# Shaping a minibinder against General stress protein 16U

Our target was General stress protein 16U, and the binder was a helical miniprotein of 87 residues.

Target sequence: MTISLAKGQKVDLTKTNPGLSKVVVGLGWDTNKYDGGHDFDLDSSVFLLDAAGKCASPNDFIFYNQLEGGNGSVVHSGDNLTGAGEGDDENVKVNLSAVPANIDKISFVITIHDAEARSQNFGQVSNAFVRIVNEETNEELIRYDLAEDFSIETAIIAGELYRHNGEWKFSAIGSGYQGGLARIATDYGLQVG

Starting binder: DETEEERARRRRERRREQLMIMFVNVLIIEYPNMSAKDKVKAVDEWLDDPEAQKNMDKYLPDMKDKKIRKEFKKEMIEGLKEYVENQ

Here is the predicted structure of the unmutated complex.
Amino acid sequence: MTISLAKGQKVDLTKTNPGLSKVVVGLGWDTNKYDGGHDFDLDSSVFLLDAAGKCASPNDFIFYNQLEGGNGSVVHSGDNLTGAGEGDDENVKVNLSAVPANIDKISFVITIHDAEARSQNFGQVSNAFVRIVNEETNEELIRYDLAEDFSIETAIIAGELYRHNGEWKFSAIGSGYQGGLARIATDYGLQVG
Amino acid sequence: DETEEERARRRRERRREQLMIMFVNVLIIEYPNMSAKDKVKAVDEWLDDPEAQKNMDKYLPDMKDKKIRKEFKKEMIEGLKEYVENQ
């Protein structure tokens, strides 16, 4: 049974799902059928953060050219796992029990298109979403549909997996950044150029 | 209306930005004492690695273009200079 989240909501994962370890974090947009033929265009990145909210190593930045982090516990599947126009555009596999102890949070970032093109506004593209699926049962556990207006932002923190009292929880974030991926990376302690 | 080519170009630009973030942080954190020239040389060696080429053929095929590769390295050098100046 899926728990639908609102912005800012935090939910238990491992405490309410005993034995849960392997999850798939799905990221994407629903294509707006109003104009027909719109391509779904997201990129995702994953940041592994220590207790200070920082990447301790460049290896903690996971993206298309560095698909694995957390000693293999976090694996980005790359683009195109779900195929064209349906479901998740990108997936991240996380083995929660294998995440190194120094990693306190796992942040999921979506890069979205600039809204400068004539036909590019959120009215023609459905809200971005993040969802968590139990990899072993294929059950969708939680879903967060981002309802915010991101017409000027180029990157969004969709949500975070984080440790709390020895368990894993998920937080629905939904924060957009006008400075894009570079601003988020900087906030996480990485130099961007 | 944004064309498919324009969307693909922006996607490649975002991907180059991500790659640059990785390289810059490796150079700053793991090789802090390497000269700027040697840092650029290391990037060329990484980009010329056969396994890296397979990944770039999939995600950043335009990095084969000498002009695009040159601009990528120029931006990296500028970012590294800004980092040093802000220390």

The site on the target combined aromatic loop residues (F61, F63, Y64), acidic ones (D41, D43, D79) and a largely nonpolar stretch near the C terminus. All the structures and binding effects here were computed, and none was measured in a laboratory. Each variant was built on the best design so far, which we will call the template.

## R15M

We begin in the binder's first helix. The starting design could not be placed reliably on the target, so R15 had no assignable partners. According to the prediction, the R15M variant bound worse than the template. Its placement was just as uncertain, leaving no contacts to explain why.

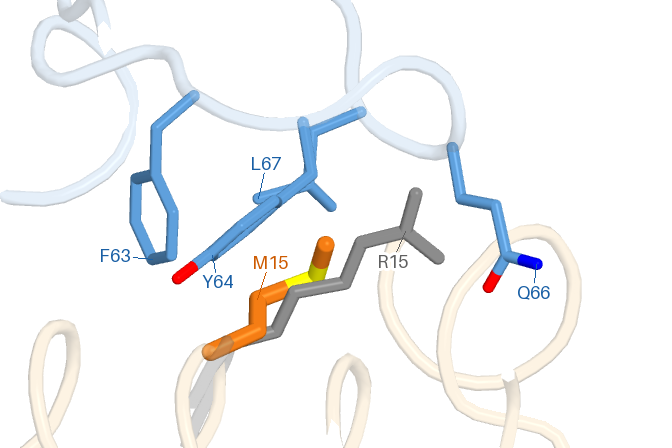
R15M, with the old binder laid onto the new pose, the old side chain gray, the new one orange, and target F63, Y64, Q66 and L67 blue. Only one of the repeated predictions is pictured each time, with dashes for its possible hydrogen bonds; the description keeps to bonds found in a majority of the models.

## L19I

One turn along, binder L19 likewise had no defined partners. In the presence of L19I, predicted binding appeared diminished. Again no dependable pose emerged, and the start remained the template.

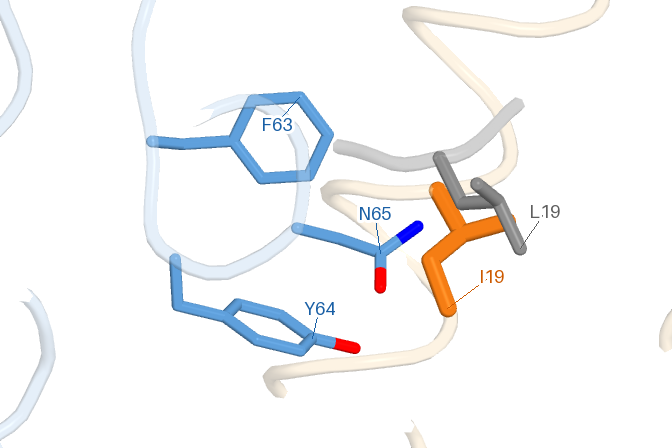
L19I beside target F63, Y64 and N65.

## M22Y

Another turn brings us to binder M22, also without assignable contacts. Computed against the template, M22Y was strongly positive for binding, and it was carried forward. The complex now had a defined pose, with Y22 against target P58, F61, F63 and Q66 and hydrogen bonded to target N59 and Q66. Tyrosine probably suited this mixed patch by offering both a ring and a hydroxyl.

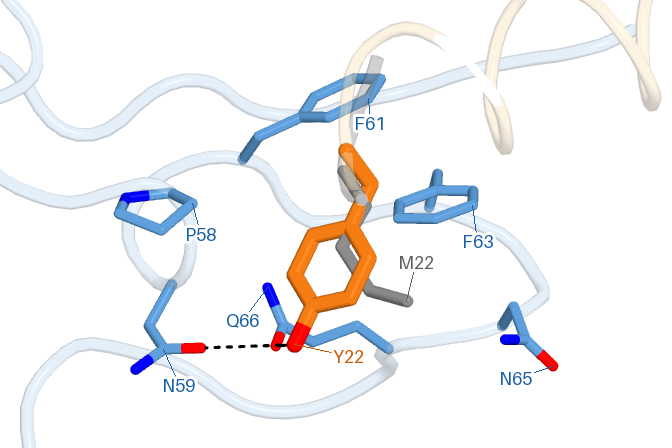
M22Y among target P58, N59, F61, F63 and Q66.

## N55T+Y59D

In binder helix 3, N55 grazed target N65, and Y59 rested on target Y64. The prediction had N55T+Y59D binding better, so it became the template. T55 and D59 kept those same contacts, while binder Y22 lost its hydrogen bond to target N59. The contacts did not explain the gain, and neither change can take sole credit.

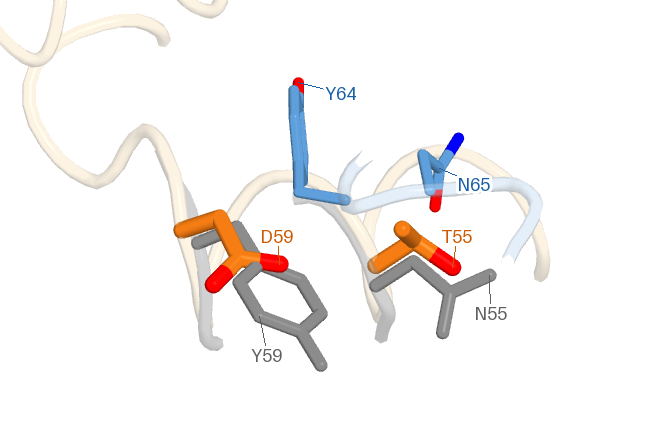
N55T+Y59D near target Y64 and N65.

## R7K+V26I+E75Q

In binder helix 1, R7 brushed target Y34 and D41, and V26 lay against target P58. E75, in helix 4, just reached target G193. With R7K+V26I+E75Q present, modelled binding appeared greatly diminished. K7 formed a salt bridge with target D39, I26 kept its partner, and Q75 had no lasting contact. Binder I21 lost target A185 and L190, which suggests that new salt bridges, here and elsewhere, could not replace nonpolar packing.

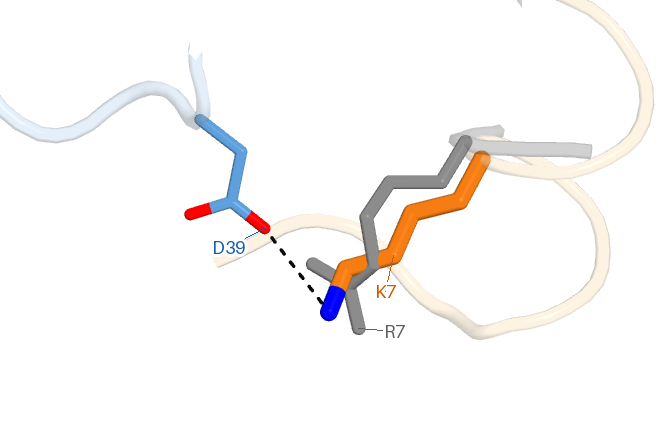
R7K near target D39, with the old binder laid onto the new pose.

## R14A+Q18L

In helix 1, binder R14 touched target T111 and hydrogen bonded to H113, while binder Q18 nestled among target F61, F63, Y64 and L181. The computed effect of R14A+Q18L was negative for binding. L18 kept the same neighbors, but A14 hardly reached target H113. Shortening the arginine may have been the cost, although it was not tested alone.

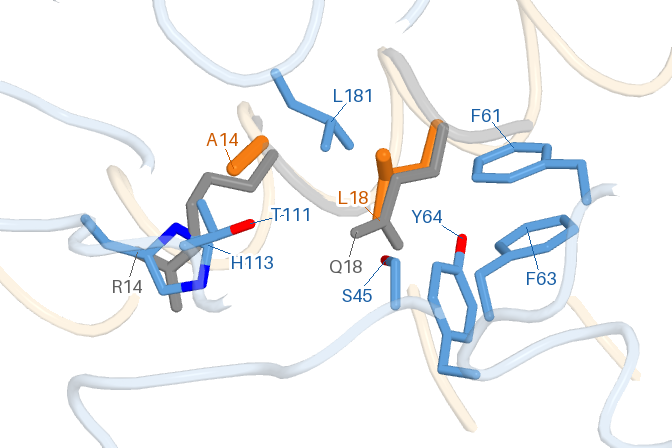
R14A+Q18L with target F61, F63, Y64, T111, H113 and L181.

## L19F+D59S+E75R

Binder L19 lay against target F63 and N65, binder D59 against target Y64, and binder E75 skimmed target G193. According to the prediction, L19F+D59S+E75R bound worse than the template. S59 made hydrogen bonds with target Y64 and N65, and R75 stayed peripheral. F19 lost target F63, and binder Y22 lost its hydrogen bond to target Q66, so the bulkier ring perhaps fitted poorly.

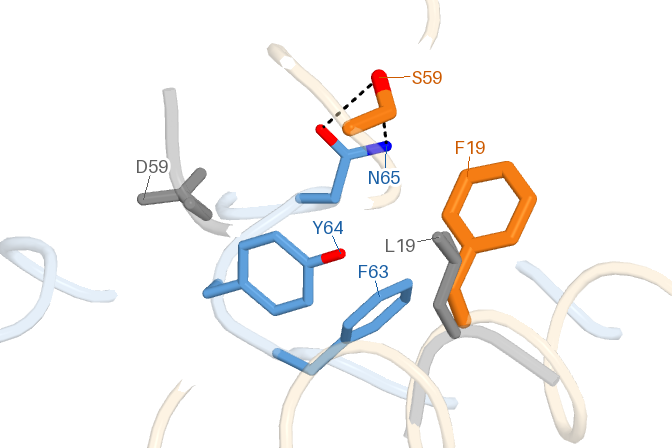
L19F+D59S beside target F63, Y64 and N65.

## R15S+Q18E

Binder R15 had a salt bridge to target D43, plus packing and a backbone hydrogen bond with target Y64. Binder Q18 sat in the aromatic patch. In the presence of R15S+Q18E, computed binding appeared reduced. The pose shifted, S15 hydrogen bonded to target N65 with the salt bridge gone, and E18 lost target Y64. A negative charge was plausibly unwelcome among nonpolar groups.

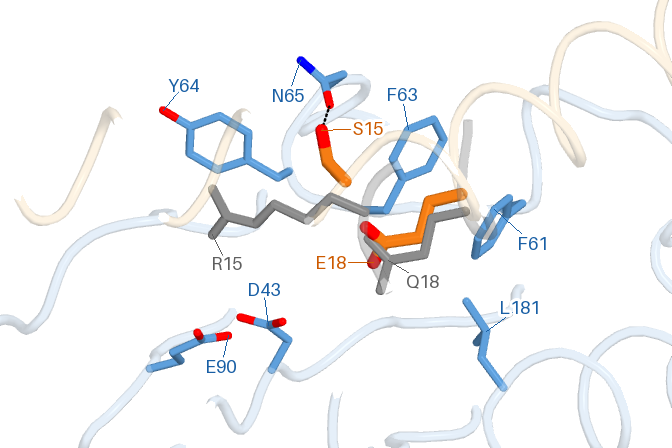
R15S+Q18E with target D43, F61, F63, Y64, N65 and L181.

## I28R

Toward the end of helix 1, binder I28 leaned on target Q191. Computed against the template, I28R was positive for binding and was kept. R28 retained that contact and added a hydrogen bond to the backbone of target G189. Its long reach and donor tip probably helped, though the pose also shifted, bringing binder R14 against target D41 and D43.

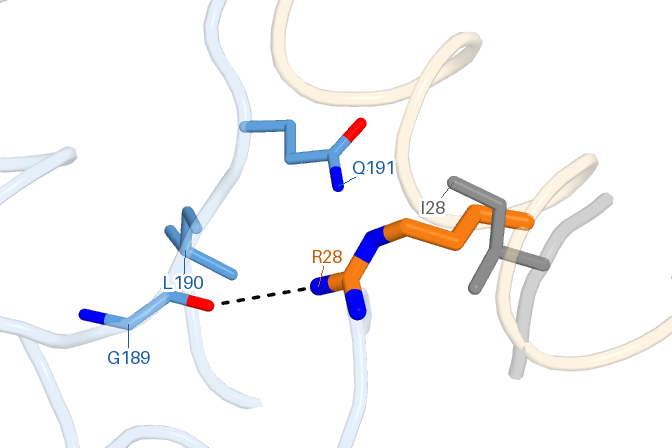
I28R beside target G189, L190 and Q191.

## R28Q

The next change replaced that same arginine, which spanned target G189 and Q191. The R28Q variant was predicted to bind far worse than the template. Q28 only grazed target Q191, and the backbone hydrogen bond disappeared, as did a distant salt bridge from binder R7 to target D39. Glutamine can donate hydrogen bonds too, but was probably too short here.

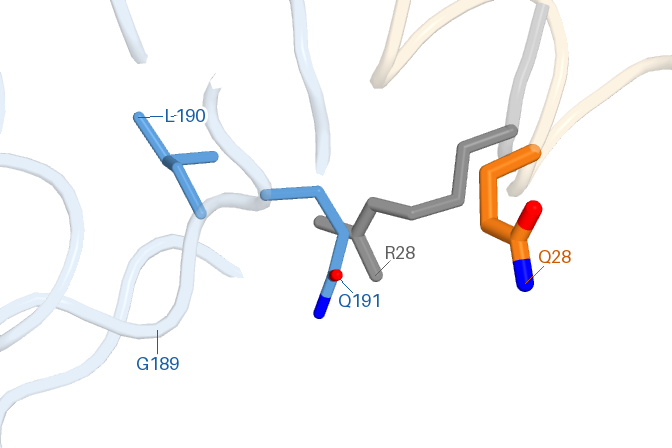
R28Q beside target G189, L190 and Q191.

## N25Y

One turn back, binder N25 rested on target L190 and hydrogen bonded to the backbone of target Q191. With N25Y present, predicted binding appeared sharply diminished. Y25 contacted target C55, P58 and L190 but lacked that bond, and binder Y83 lost its hold on target Q191 and G193. The added bulk apparently could not repay the lost polar interactions.

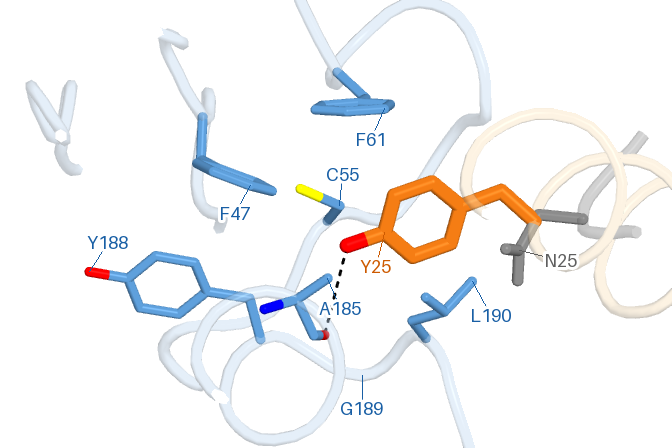
N25Y among target F47, C55, F61, Y188 and L190.

## D1L+R10E+R15D

Binder D1, at the N terminus, had no steady partner. In helix 1, R10 sat near the like charge of target R118, and R15 engaged target D43 and Y64. The computed outcome of D1L+R10E+R15D was strongly negative for binding. L1 stayed free, E10 scarcely met target R118, and D15 kept only its packing on target Y64. Binder R14 also lost its salt bridge to target D43, suggesting that the acidic patch repelled the added carboxylates.

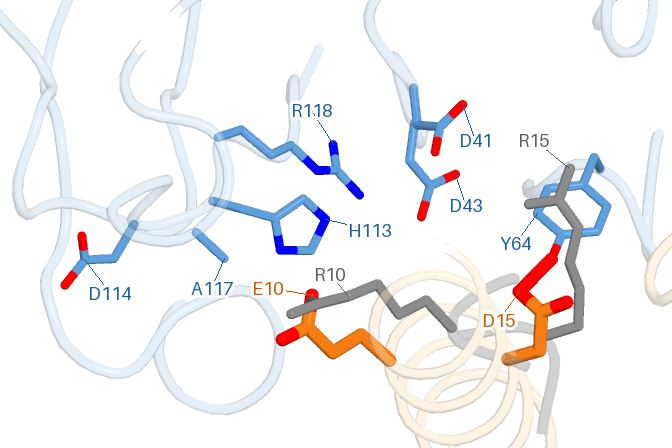
R10E+R15D with target D41, D43, Y64 and R118.

## R10D+Y83H

Binder R10 still faced target R118, while Y83, in binder helix 4, hydrogen bonded to target Q191 and touched G193. According to the prediction, R10D+Y83H bound worse. D10 brushed target H113, and H83 lay against target Q191 without a hydrogen bond. Losing the tyrosine's reach may have outweighed any relief from charge repulsion.

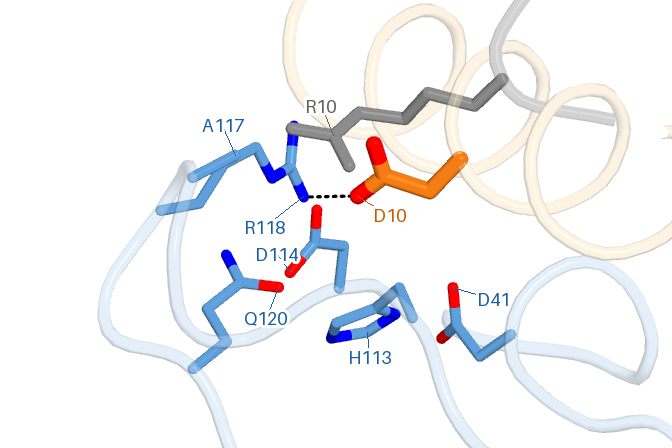
R10D near target D41, H113, D114 and R118.

## E2H+R15F+V26I

Binder E2, in the opening loop, lay near the like charge of target D39. Binder R15 held target D43 and Y64, and binder V26 touched target P58. In the presence of E2H+R15F+V26I, modelled binding appeared diminished. H2 hydrogen bonded to target D39, F15 settled on target F63 and Y64, and I26 kept its partner. Binder Q18 lost target D43 and Y64, perhaps crowded by the new ring.

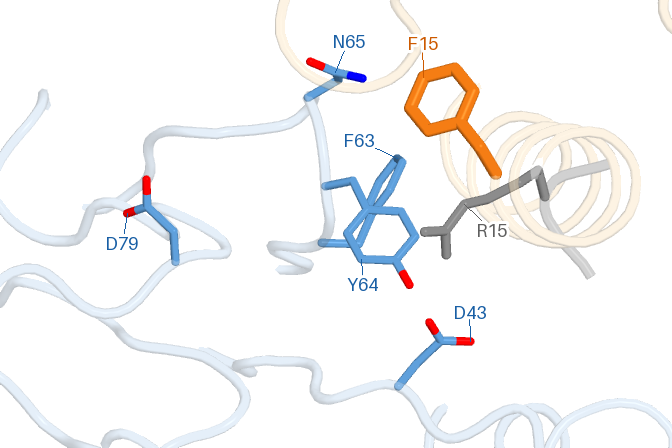
R15F with target D43, F63, Y64, N65 and D79.

## E17D+R28V

In helix 1, binder E17 rested on target H113, and binder R28 reached target G189 and Q191. Computed against the template, E17D+R28V was negative for binding. D17 had no stable contact, while V28 touched target Q191 but could not bond to G189. Both shortenings may have contributed.

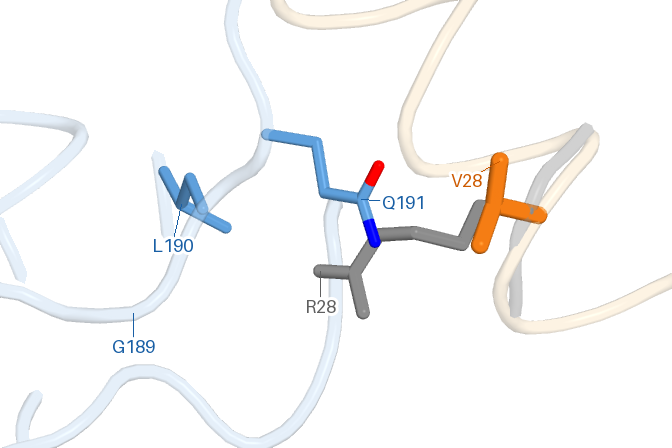
R28V beside target G189, L190 and Q191.

## D1L+Y22R

Binder D1 was still free, and binder Y22 lay against target P58, F63 and Q66. The D1L+Y22R variant was predicted to bind about as well as the template, which stayed in place. L1 grazed target G37. R22 packed against target F63 and Q66 and hydrogen bonded to target N59, Q66 and the P58 backbone, plausibly making up for the missing ring.

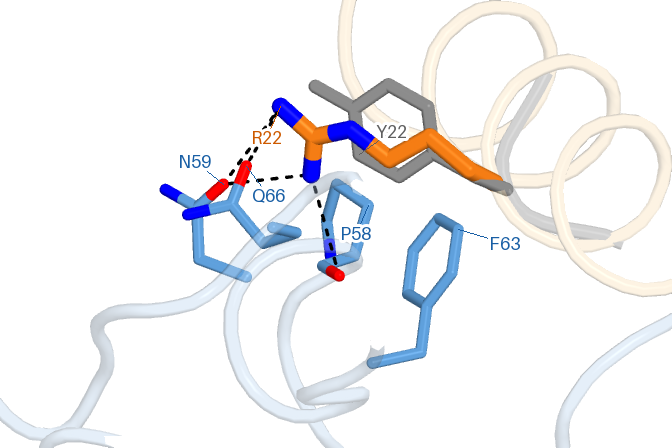
Y22R among target P58, N59, F63 and Q66.

## R11Y+R15A+W46L

In binder helix 1, R11 formed a salt bridge with target D79, and R15 engaged target D43 and Y64. W46, in helix 2, skimmed target N65. With R11Y+R15A+W46L present, predicted binding appeared enhanced, and all three changes were kept. Y11 only brushed target Y64, A15 just reached target N65, and L46 had no steady partner, so these contacts did not explain the gain. A shift in pose may have helped, since binder E17 now met target L181, binder Q18 regained target F61, and binder Y22 bonded to target N59 again.

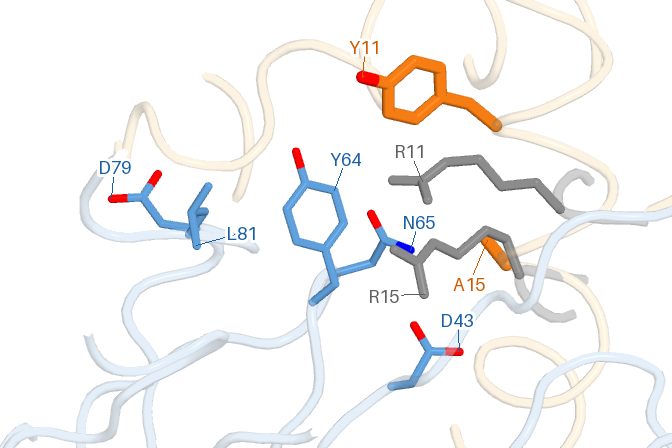
R11Y+R15A with target D43, Y64, N65 and D79.

## What this target wanted

The best design overall carried R11Y+R15A+M22Y+I28R+W46L+N55T+Y59D. It was predicted to bind far better than the start, with a confidently modelled interface.

Final binder: DETEEERARRYRERAREQLMIYFVNVLRIEYPNMSAKDKVKAVDELLDDPEAQKTMDKDLPDMKDKKIRKEFKKEMIEGLKEYVENQ

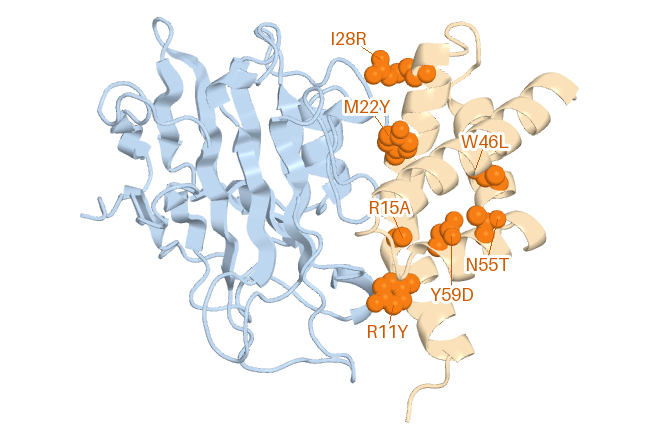
The final complex, with the target pale blue, the binder pale orange and side chains that differ from the start as orange spheres.

So what should we take away? The predictions favored an interface carried by binder helix 1, with Q18, L19 and I21 covering the nonpolar surface around target F61, F63 and L181, and binder R14 pairing with target D41 and D43. Farther along, binder K64, K66 and R69 met the acidic target residues D79 and E68.

Binder position 22 did best with a large side chain able both to pack and to hydrogen bond, namely tyrosine or, apparently, arginine. Position 25 favored compact asparagine, bonded to the target backbone. Position 28 favored arginine, although it was not among the final pose's main contacts.

The predictions argued against bulk at binder position 25, shorter side chains at 28 and, less certainly because the changes came in groups, acids at 15 and 18. Position 15 depended on context, since most variants replacing its arginine fared worse, yet the best design carried alanine there alongside Y11 and L46.